User: I want to learn what makes a minibinder better against a peptidylprolyl isomerase from Basidiomycota. Here are the two chains.
Target: MAKPGNRVSMRYVGKLQNGSVFDSNTKGRPFSFRLGKGEVIKGWDEGVKGMQVGSERRLTCPPHLAYGKTKLPGIPANSTLIFDVKLLEIK
Starting binder: MLKIVEKLDSEESGYGPQPPGLVYRLSDGRELWVNATEDEDEEDPDVIVYQIRLYLVDENENIKTYDGGISSSIEEVIEKFLQ

Predicted starting complex, target first:
């Protein structure tokens, strides 16, 4: 299962609470990062811990675990972000 | 050919699962957002490489995502993308 320090490869779909998709990785090169190192938003570093390879989770990331008060294209300030994620590999 | 005309504040450039990265203003008015995660080279674990994602953001806030690939040089990836 995924632990801090592991490099993990993921699929994801990121949505606002209203269901609008703002980013996804559902084909092509999977998204890889080192868990627990701040390479991803806090909601991911906390929410991916303990996942088994092949499993799926829905991560609900309130603003303080996501982008806070920062407004981004397609993501209003103080947004809660919802990610449907799948763990493909632990390296 | 697109050119970088300004480097912007990176604290507002994150997108998807990643925190803010590098942001550049392009000569056509769009923004190029660059996010990377570190990895180890397959042939030499002492060599640092990056998985790079590129986002092209237009004036209407539409975003297109591109796979920047695996590279030891983010600058070279950006240069090739802008050619």
């Amino acid at each position: 299962m995924a632990k801090p320090g592991n490099r993990v490869s993921m699929r994801y779909v990121g949505k606002l609470q209203n269901g609008s998709v703002f980013d996804s990785n559902t084909k092509g090169r999977p998204f890889s990062f080192r868990l627990g190192k701040g390479e991803v938003i806090k909601g991911w570093d906390e929410g991916v811990k303990g996942m088994q390879v092949g499993s799926e989770r829905r991560l609900t990331c309130p603003p303080h675990l996501a982008y806070g008060k920062t407004k981004l294209p397609g993501i209003p300030a103080n947004s809660t972000l919802i990610f449907d994620v799948k763990l493909l590999e632990i390296k | 050919m697109l050119k970088i005309v300004e480097k912007l504040d990176s604290e507002e450039s994150g997108y998807g699962p990643q925190p803010p990265g590098l942001v550049y203003r392009l000569s056509d008015g769009r923004e190029l957002w660059v996010n990377a995660t570190e990895d180890e080279d397959e042939e030499d674990p002492d060599v640092i490489v990056y998985q790079i994602r590129l986002y092209l953001v237009d004036e209407n806030e539409n975003i297109k995502t591109y796979d920047g690939g695996i590279s030891s040089s983010i600058e070279e990836v950006i240069e090739k993308f802008l050619q």
How does the starting design sit on its target?

Expert: Nothing here is measured in a lab: the structures, and every verdict on a mutation, are computed predictions. In the modelled complex, a binder loop and several strands share the work. In the loop, P17 packs against the target's Y12, F31 and W44, while Y15 lies among the target's F22, D23, L72, P73 and I75. On the strands, binder D39, R53, E61 and D67 form salt bridges with the target's R7, D23, K71 and R29 respectively. T37 and Q51 add hydrogen bonds to the target's backbone, and W33 packs on its L72 and P73. This design is the incumbent to begin with, and each mutant is compared with the incumbent of the moment.

User: Start with E40->Y. Is it predicted to improve, impair or maintain binding?

Expert: E40 is on a strand and has no steady contact with the target. The mutation likely maintains binding, by prediction, so the incumbent stays. Y40 only grazes the target's R34. A side chain that gains so little contact would be expected to change little.

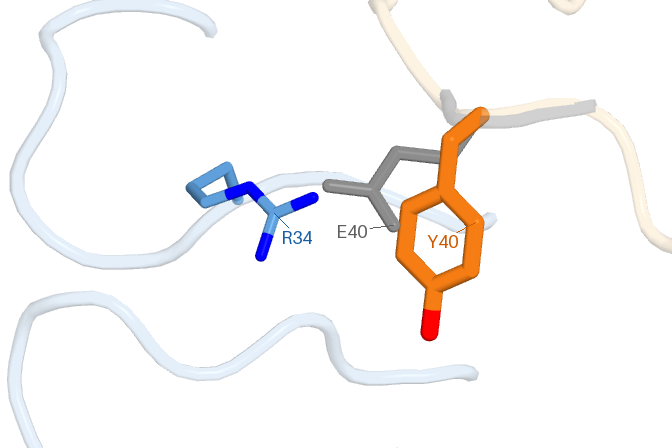
Close-up of E40->Y, with the old side chain in gray, the new one in orange and the target's R34 in blue. In every panel, a dashed line is a polar contact in that particular model; a bond that most other predictions lack is treated as absent in the text.

User: Next is P17->R, in the loop. Would you tell me whether this mutant is predicted to bind more tightly or more loosely than the incumbent?

Expert: P17 packs on the target's Y12, F31 and W44, and its backbone hydrogen-bonds with the backbone of the target's I41. The mutant is predicted to bind far more loosely, so it is dropped. The model finds no placement for R17 that it trusts. A likely reason is that a long, charged side chain is a poor replacement for a compact, nonpolar one among aromatic residues.

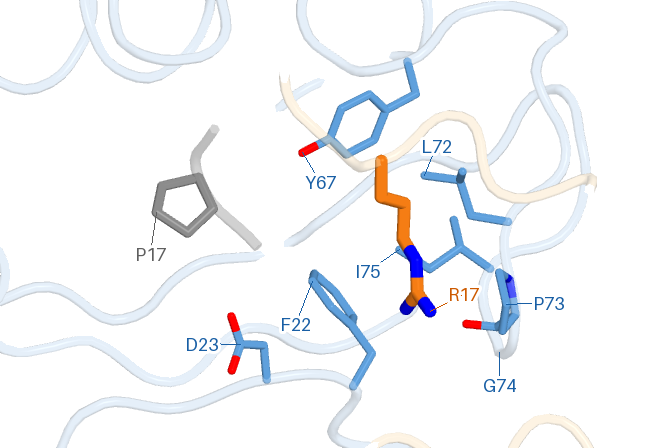
Close-up of P17->R, laid onto the earlier design's pose, near the target's F22, D23, Y67, L72, P73, G74 and I75.

User: With respect to the target, is the E61->S mutant predicted to bind more tightly than the incumbent?

Expert: E61, on a strand, forms a salt bridge with the target's K71 and packs on its P73. No; binding is predicted to be weaker, and the incumbent stands. The mutant's pose is uncertain, so any contacts of S61 can't be read. Serine carries no charge, so it can't replace the salt bridge, which probably matters here.

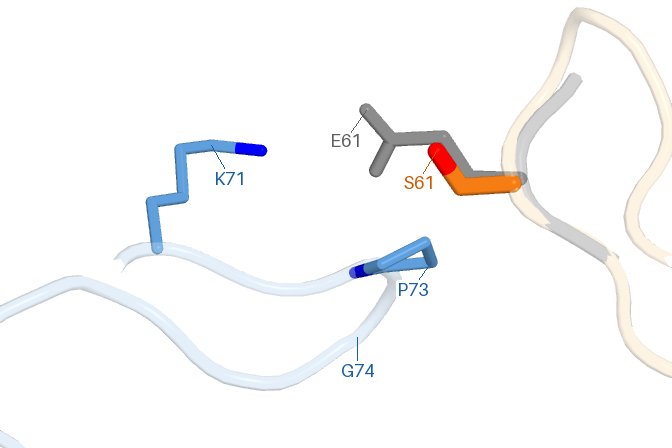
Close-up of E61->S, laid onto the earlier design's pose, near the target's K71, P73 and G74.

User: Should E38->V/D67->N go into the affinity-maturation round?

Expert: E38 makes backbone hydrogen bonds to the target's R7 and E39, with its acidic side chain close to E39's like charge. D67 packs on the target's R29 and forms a salt bridge with it. No; the pair is predicted to undermine binding, and neither mutation is kept. The model gives no dependable position for V38 or N67. Losing the charge at 67 may contribute, but this mutant can't divide the blame.

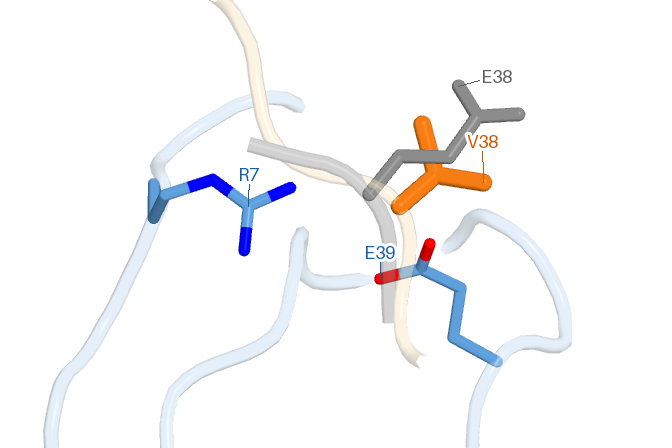
Close-up of E38->V, laid onto the earlier design's pose, beside the target's R7 and E39.

User: Then take D67->N alone. Improves, impairs or maintains?

Expert: The old residue is the same D67, paired with the target's R29. Likely impairs, according to the prediction, so D67 stays. N67 has no reliable pose either. Asparagine is close to aspartate in size but neutral, so the missing charge opposite R29 is the natural suspect. This mutation alone could account for the previous mutant's loss, leaving the effect of E38->V open.

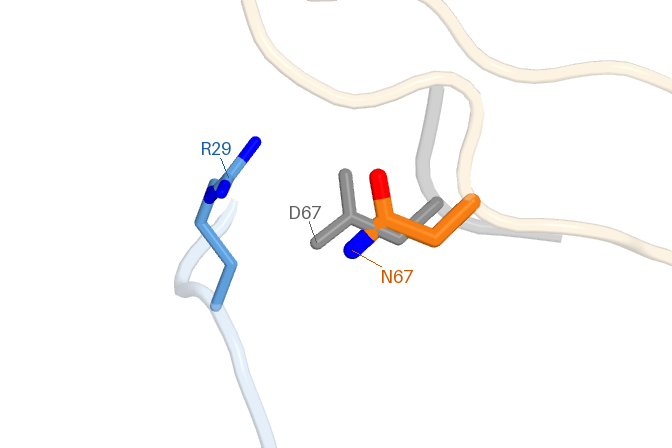
Close-up of D67->N beside the target's R29.

User: What about G16->E/E38->S? Is that mutant predicted to be a tighter or looser binder than the incumbent?

Expert: G16, in the loop, gives a backbone hydrogen bond to the target's Y67. E38 makes its backbone bonds to the target's R7 and E39. Looser, by prediction, and the incumbent is unchanged. Neither new residue is placed with confidence. Glutamate brings bulk and charge where glycine has no side chain, which may disturb the loop, but the two effects aren't separated.

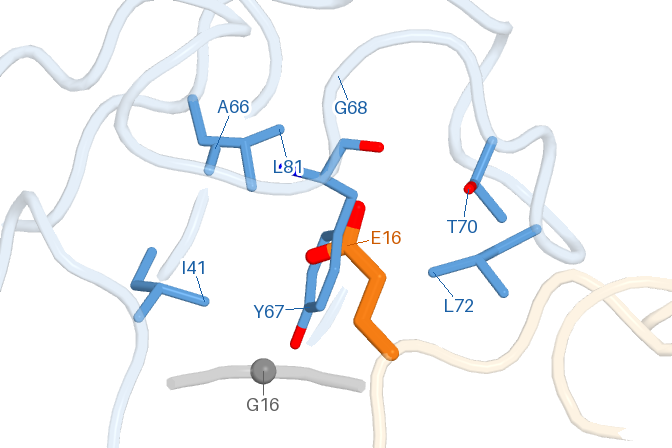
Close-up of G16->E, laid onto the earlier design's pose, near target residues including I41, Y67, T70 and L72.

User: Is I63->E predicted to bind the target more tightly than the incumbent does?

Expert: I63 is a strand residue packing on the target's P73. No; binding is predicted to be far weaker, so I63 remains. The model can't settle on a pose for E63. Putting a charge where a greasy side chain met a proline probably costs that nonpolar contact.

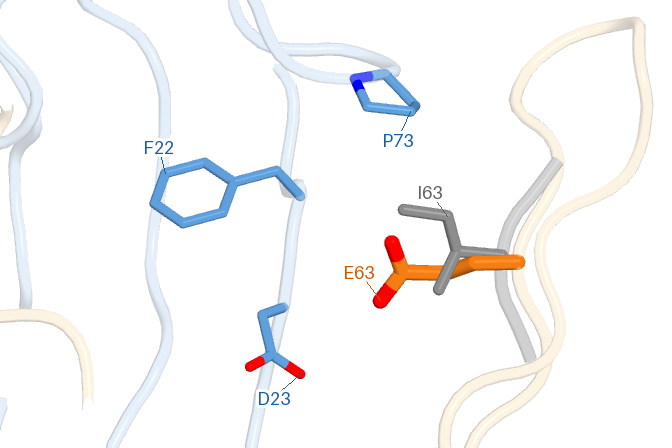
Close-up of I63->E, laid onto the earlier design's pose, near the target's F22, D23 and P73.

User: Should E12->K/E38->D go into the affinity-maturation round?

Expert: E12, in the loop, packs on the target's T70. E38 has its backbone bonds to the target's R7 and E39, and its charge near E39. Optional; predicted binding seems unaffected, so neither mutation is carried forward. K12 brushes the target's L72, while D38 keeps E38's contacts, including the nearby like charge. Aspartate is a shorter acid, so similar behaviour at 38 is plausible.

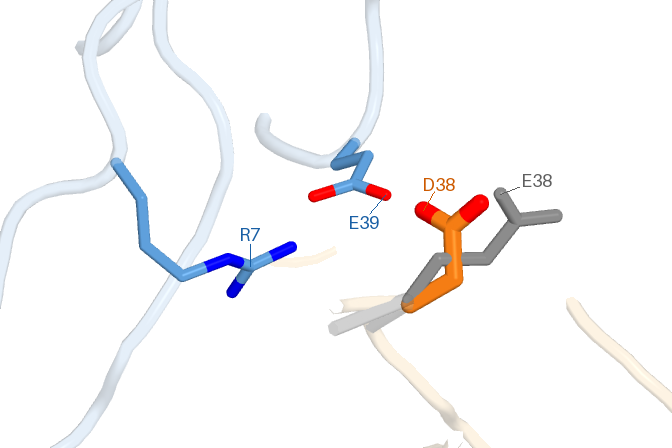
Close-up of E38->D beside the target's R7 and E39.

User: Estimate the effect of P19->A/T37->A.

Expert: P19, in the loop, packs on the target's E39 and V40. T37, on a strand, packs on F31, F33 and E39 of the target, and its side chain hydrogen-bonds to the backbone of S32. The double mutant likely impairs binding, with a large predicted loss, and is set aside. Neither alanine has a trustworthy pose. Alanine is smaller than both and can't make threonine's side-chain hydrogen bond, but the shares of the two mutations are unknown.

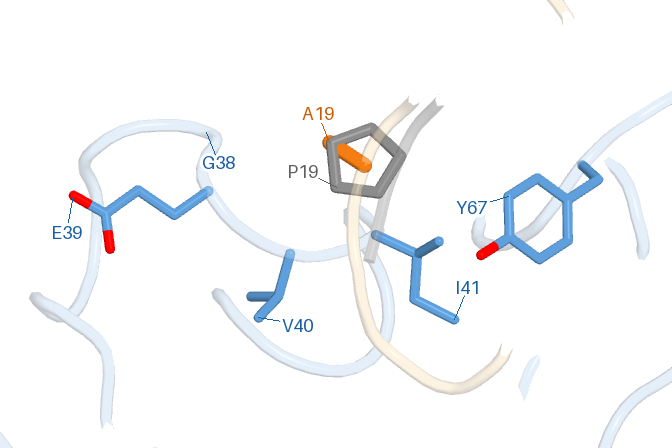
Close-up of P19->A near the target's G38, E39, V40, I41 and Y67.

User: R53->E reverses a charge. Is it predicted to bind more tightly or more loosely?

Expert: R53, on a strand, forms a salt bridge with the target's D23. Far more loosely, the model predicts, so R53 is retained. E53 gets no confident placement. The likely reason is simple: an acid facing D23 would swap attraction for repulsion.

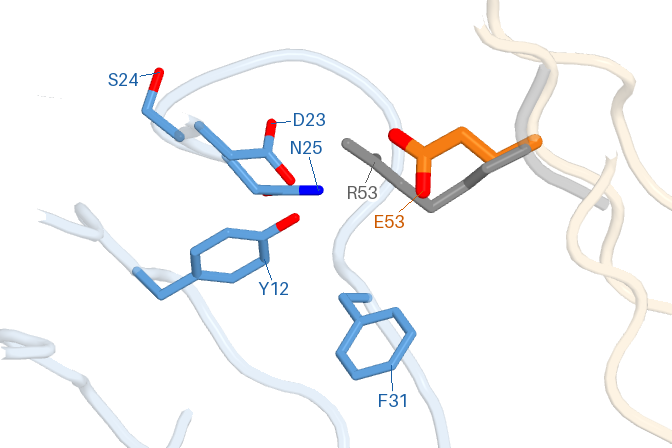
Close-up of R53->E, laid onto the earlier design's pose, near the target's Y12, D23, S24, N25 and F31.

User: Is Y15->V/P17->F predicted to be a tighter binder than the incumbent?

Expert: Y15 packs on the target's F22, D23, L72, P73 and I75. Its side chain hydrogen-bonds to the backbone of F22 and P73, and its own backbone bonds to Y67. P17 has its contacts with the target's Y12, F31, W44 and I41. No; binding is predicted to be much weaker, and both originals stay. The new residues have no settled pose. Valine can't make tyrosine's side-chain hydrogen bonds, though changing P17 at the same time clouds the cause.

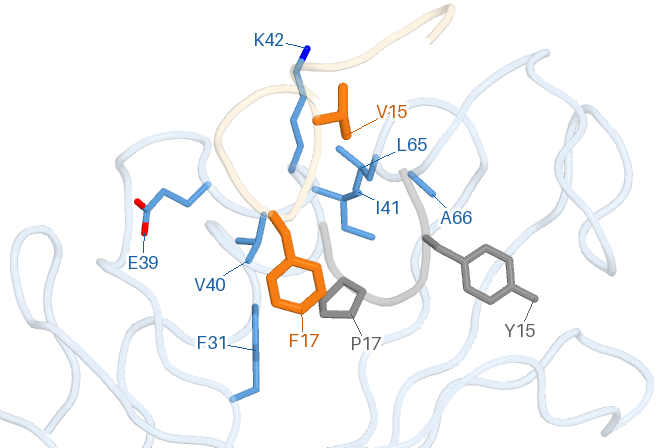
Close-up of Y15->V/P17->F, laid onto the earlier design's pose, near target residues including F31, V40, I41 and L65.

User: Would Y15->H/E61->M merit a place in the affinity-maturation round?

Expert: This pair replaces Y15, with the broad contacts just described, and E61, with its salt bridge to the target's K71 and packing on P73. No; it is predicted to weaken binding, and the incumbent holds. Neither H15 nor M61 is confidently placed. Methionine, like serine, lacks the charge to pair with K71, so position 61 may explain part of the loss; the histidine's share is unresolved.

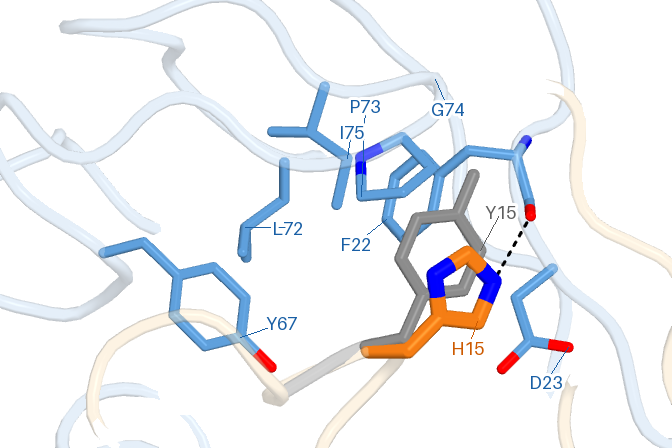
Close-up of Y15->H near target residues including F22, D23, Y67, L72 and P73.

User: P17->V/E40->R: improves, impairs or maintains?

Expert: P17 packs on the target's Y12, F31 and W44, while E40 has no steady target contact. Likely impairs, and severely, in the prediction; neither mutation is adopted. The model offers no firm pose for V17 or R40. Valine is nonpolar too but lacks proline's ring, which may matter, although E40->R hasn't been tested apart from it.

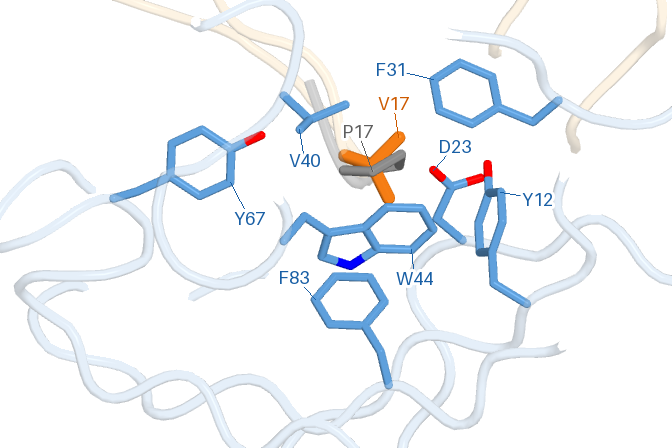
Close-up of P17->V near target residues including Y12, F31, V40 and W44.

User: Now E12->K by itself. Is it predicted to be tighter or looser than the incumbent?

Expert: E12 packs on the target's T70. More tightly bound, by prediction, and the gain is plain, so the K12 design becomes the new incumbent. K12 lightly touches the target's T70 and L72. Such slight contacts don't explain the gain. The same mutation showed no predicted advantage alongside E38->D, so that partner may have offset it.

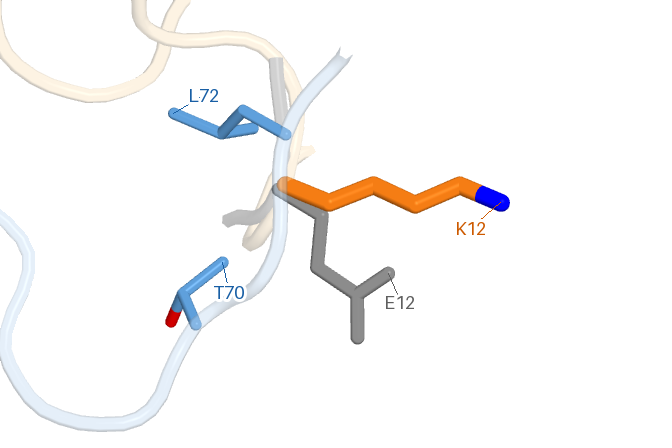
Close-up of E12->K near the target's T70 and L72.

User: On the K12 incumbent, is P17->T predicted to bind more tightly?

Expert: P17 still packs on the target's Y12, F31 and W44 and shares its backbone bond with I41. No, binding is predicted to be far weaker, so P17 and K12 both stay. T17 has no confident pose. Threonine is small but polar and ringless, so it probably replaces proline's nonpolar contact poorly.

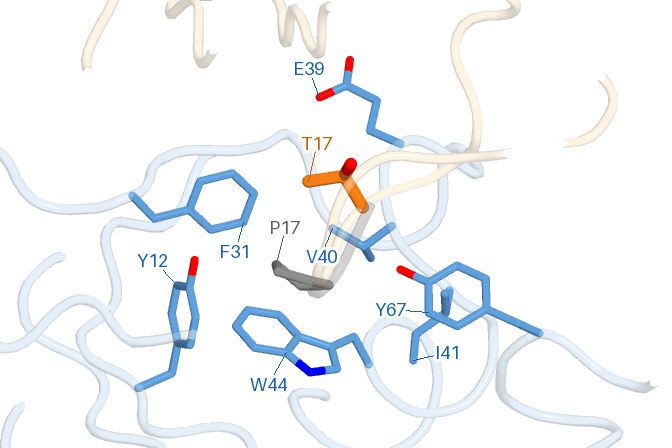
Close-up of P17->T near target residues including Y12, F31, I41 and W44.

User: Should D9->N/P20->E, again on the K12 incumbent, go into the round?

Expert: D9 and P20 are loop residues with no steady target contact. Yes; the pair is predicted to boost binding by a large margin, and both mutations join K12 in the new incumbent. N9 and E20 still don't touch the target. Elsewhere, P19 now packs on the target's I41, R53 hydrogen-bonds to the backbone of S24 but loses its bond to Y12, and Y55 packs on D23. Why distant changes bring this about isn't clear from the contacts, nor is either mutation's share.

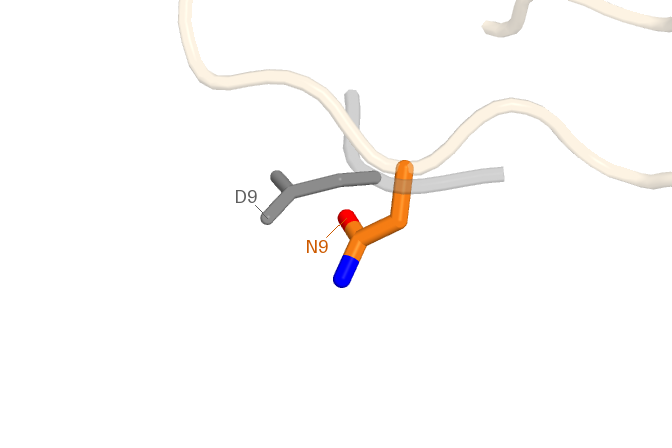
Close-up of D9->N, with no target residue near enough to be drawn.

User: So which design comes out on top?

Expert: The last incumbent, carrying D9->N, E12->K and P20->E. It is predicted to bind far better than the starting design, with a confident modelled interface.
Final binder: MLKIVEKLNSEKSGYGPQPEGLVYRLSDGRELWVNATEDEDEEDPDVIVYQIRLYLVDENENIKTYDGGISSSIEEVIEKFLQ

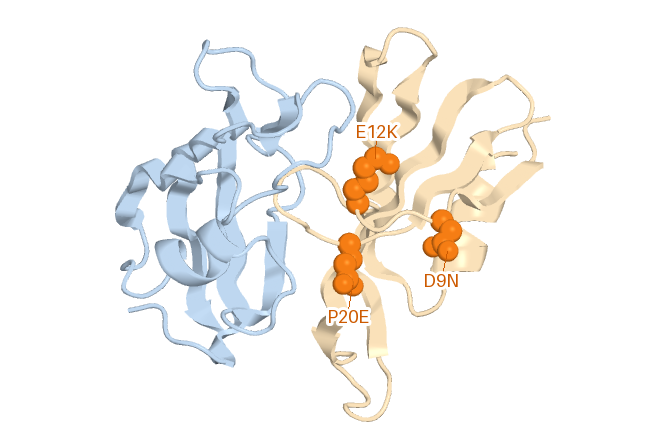
The whole final complex, with the target in pale blue, the binder in pale orange and the changed side chains as orange spheres.

User: What does this target want from a binder, then?

Expert: The predictions favor keeping proline at binder position 17, facing the target's Y12, F31 and W44. Arginine and threonine are each predicted to do far worse there alone, as are valine and phenylalanine in pairs. The predictions also favor charges that complement the target: an acid at 61 for K71, an acid at 67 for R29, and a base at 53 for D23. Position 63 wants a nonpolar side chain against P73, not a charged one.

Other lessons are softer. Y15, G16, P19 and T37 make contacts worth preserving, but they were changed only in pairs, so their separate worth is unproven. E38->D looks tolerable, while valine and serine at 38 remain unresolved. Position 40 tolerates tyrosine. Lysine at 12 is favored on its own, and N9 with E20 is favored as a pair, though the contacts explain neither gain. The mutations to avoid are those that remove or reverse a paired charge, put a charge against P73, or replace P17. Loop positions off the interface are still worth exploring.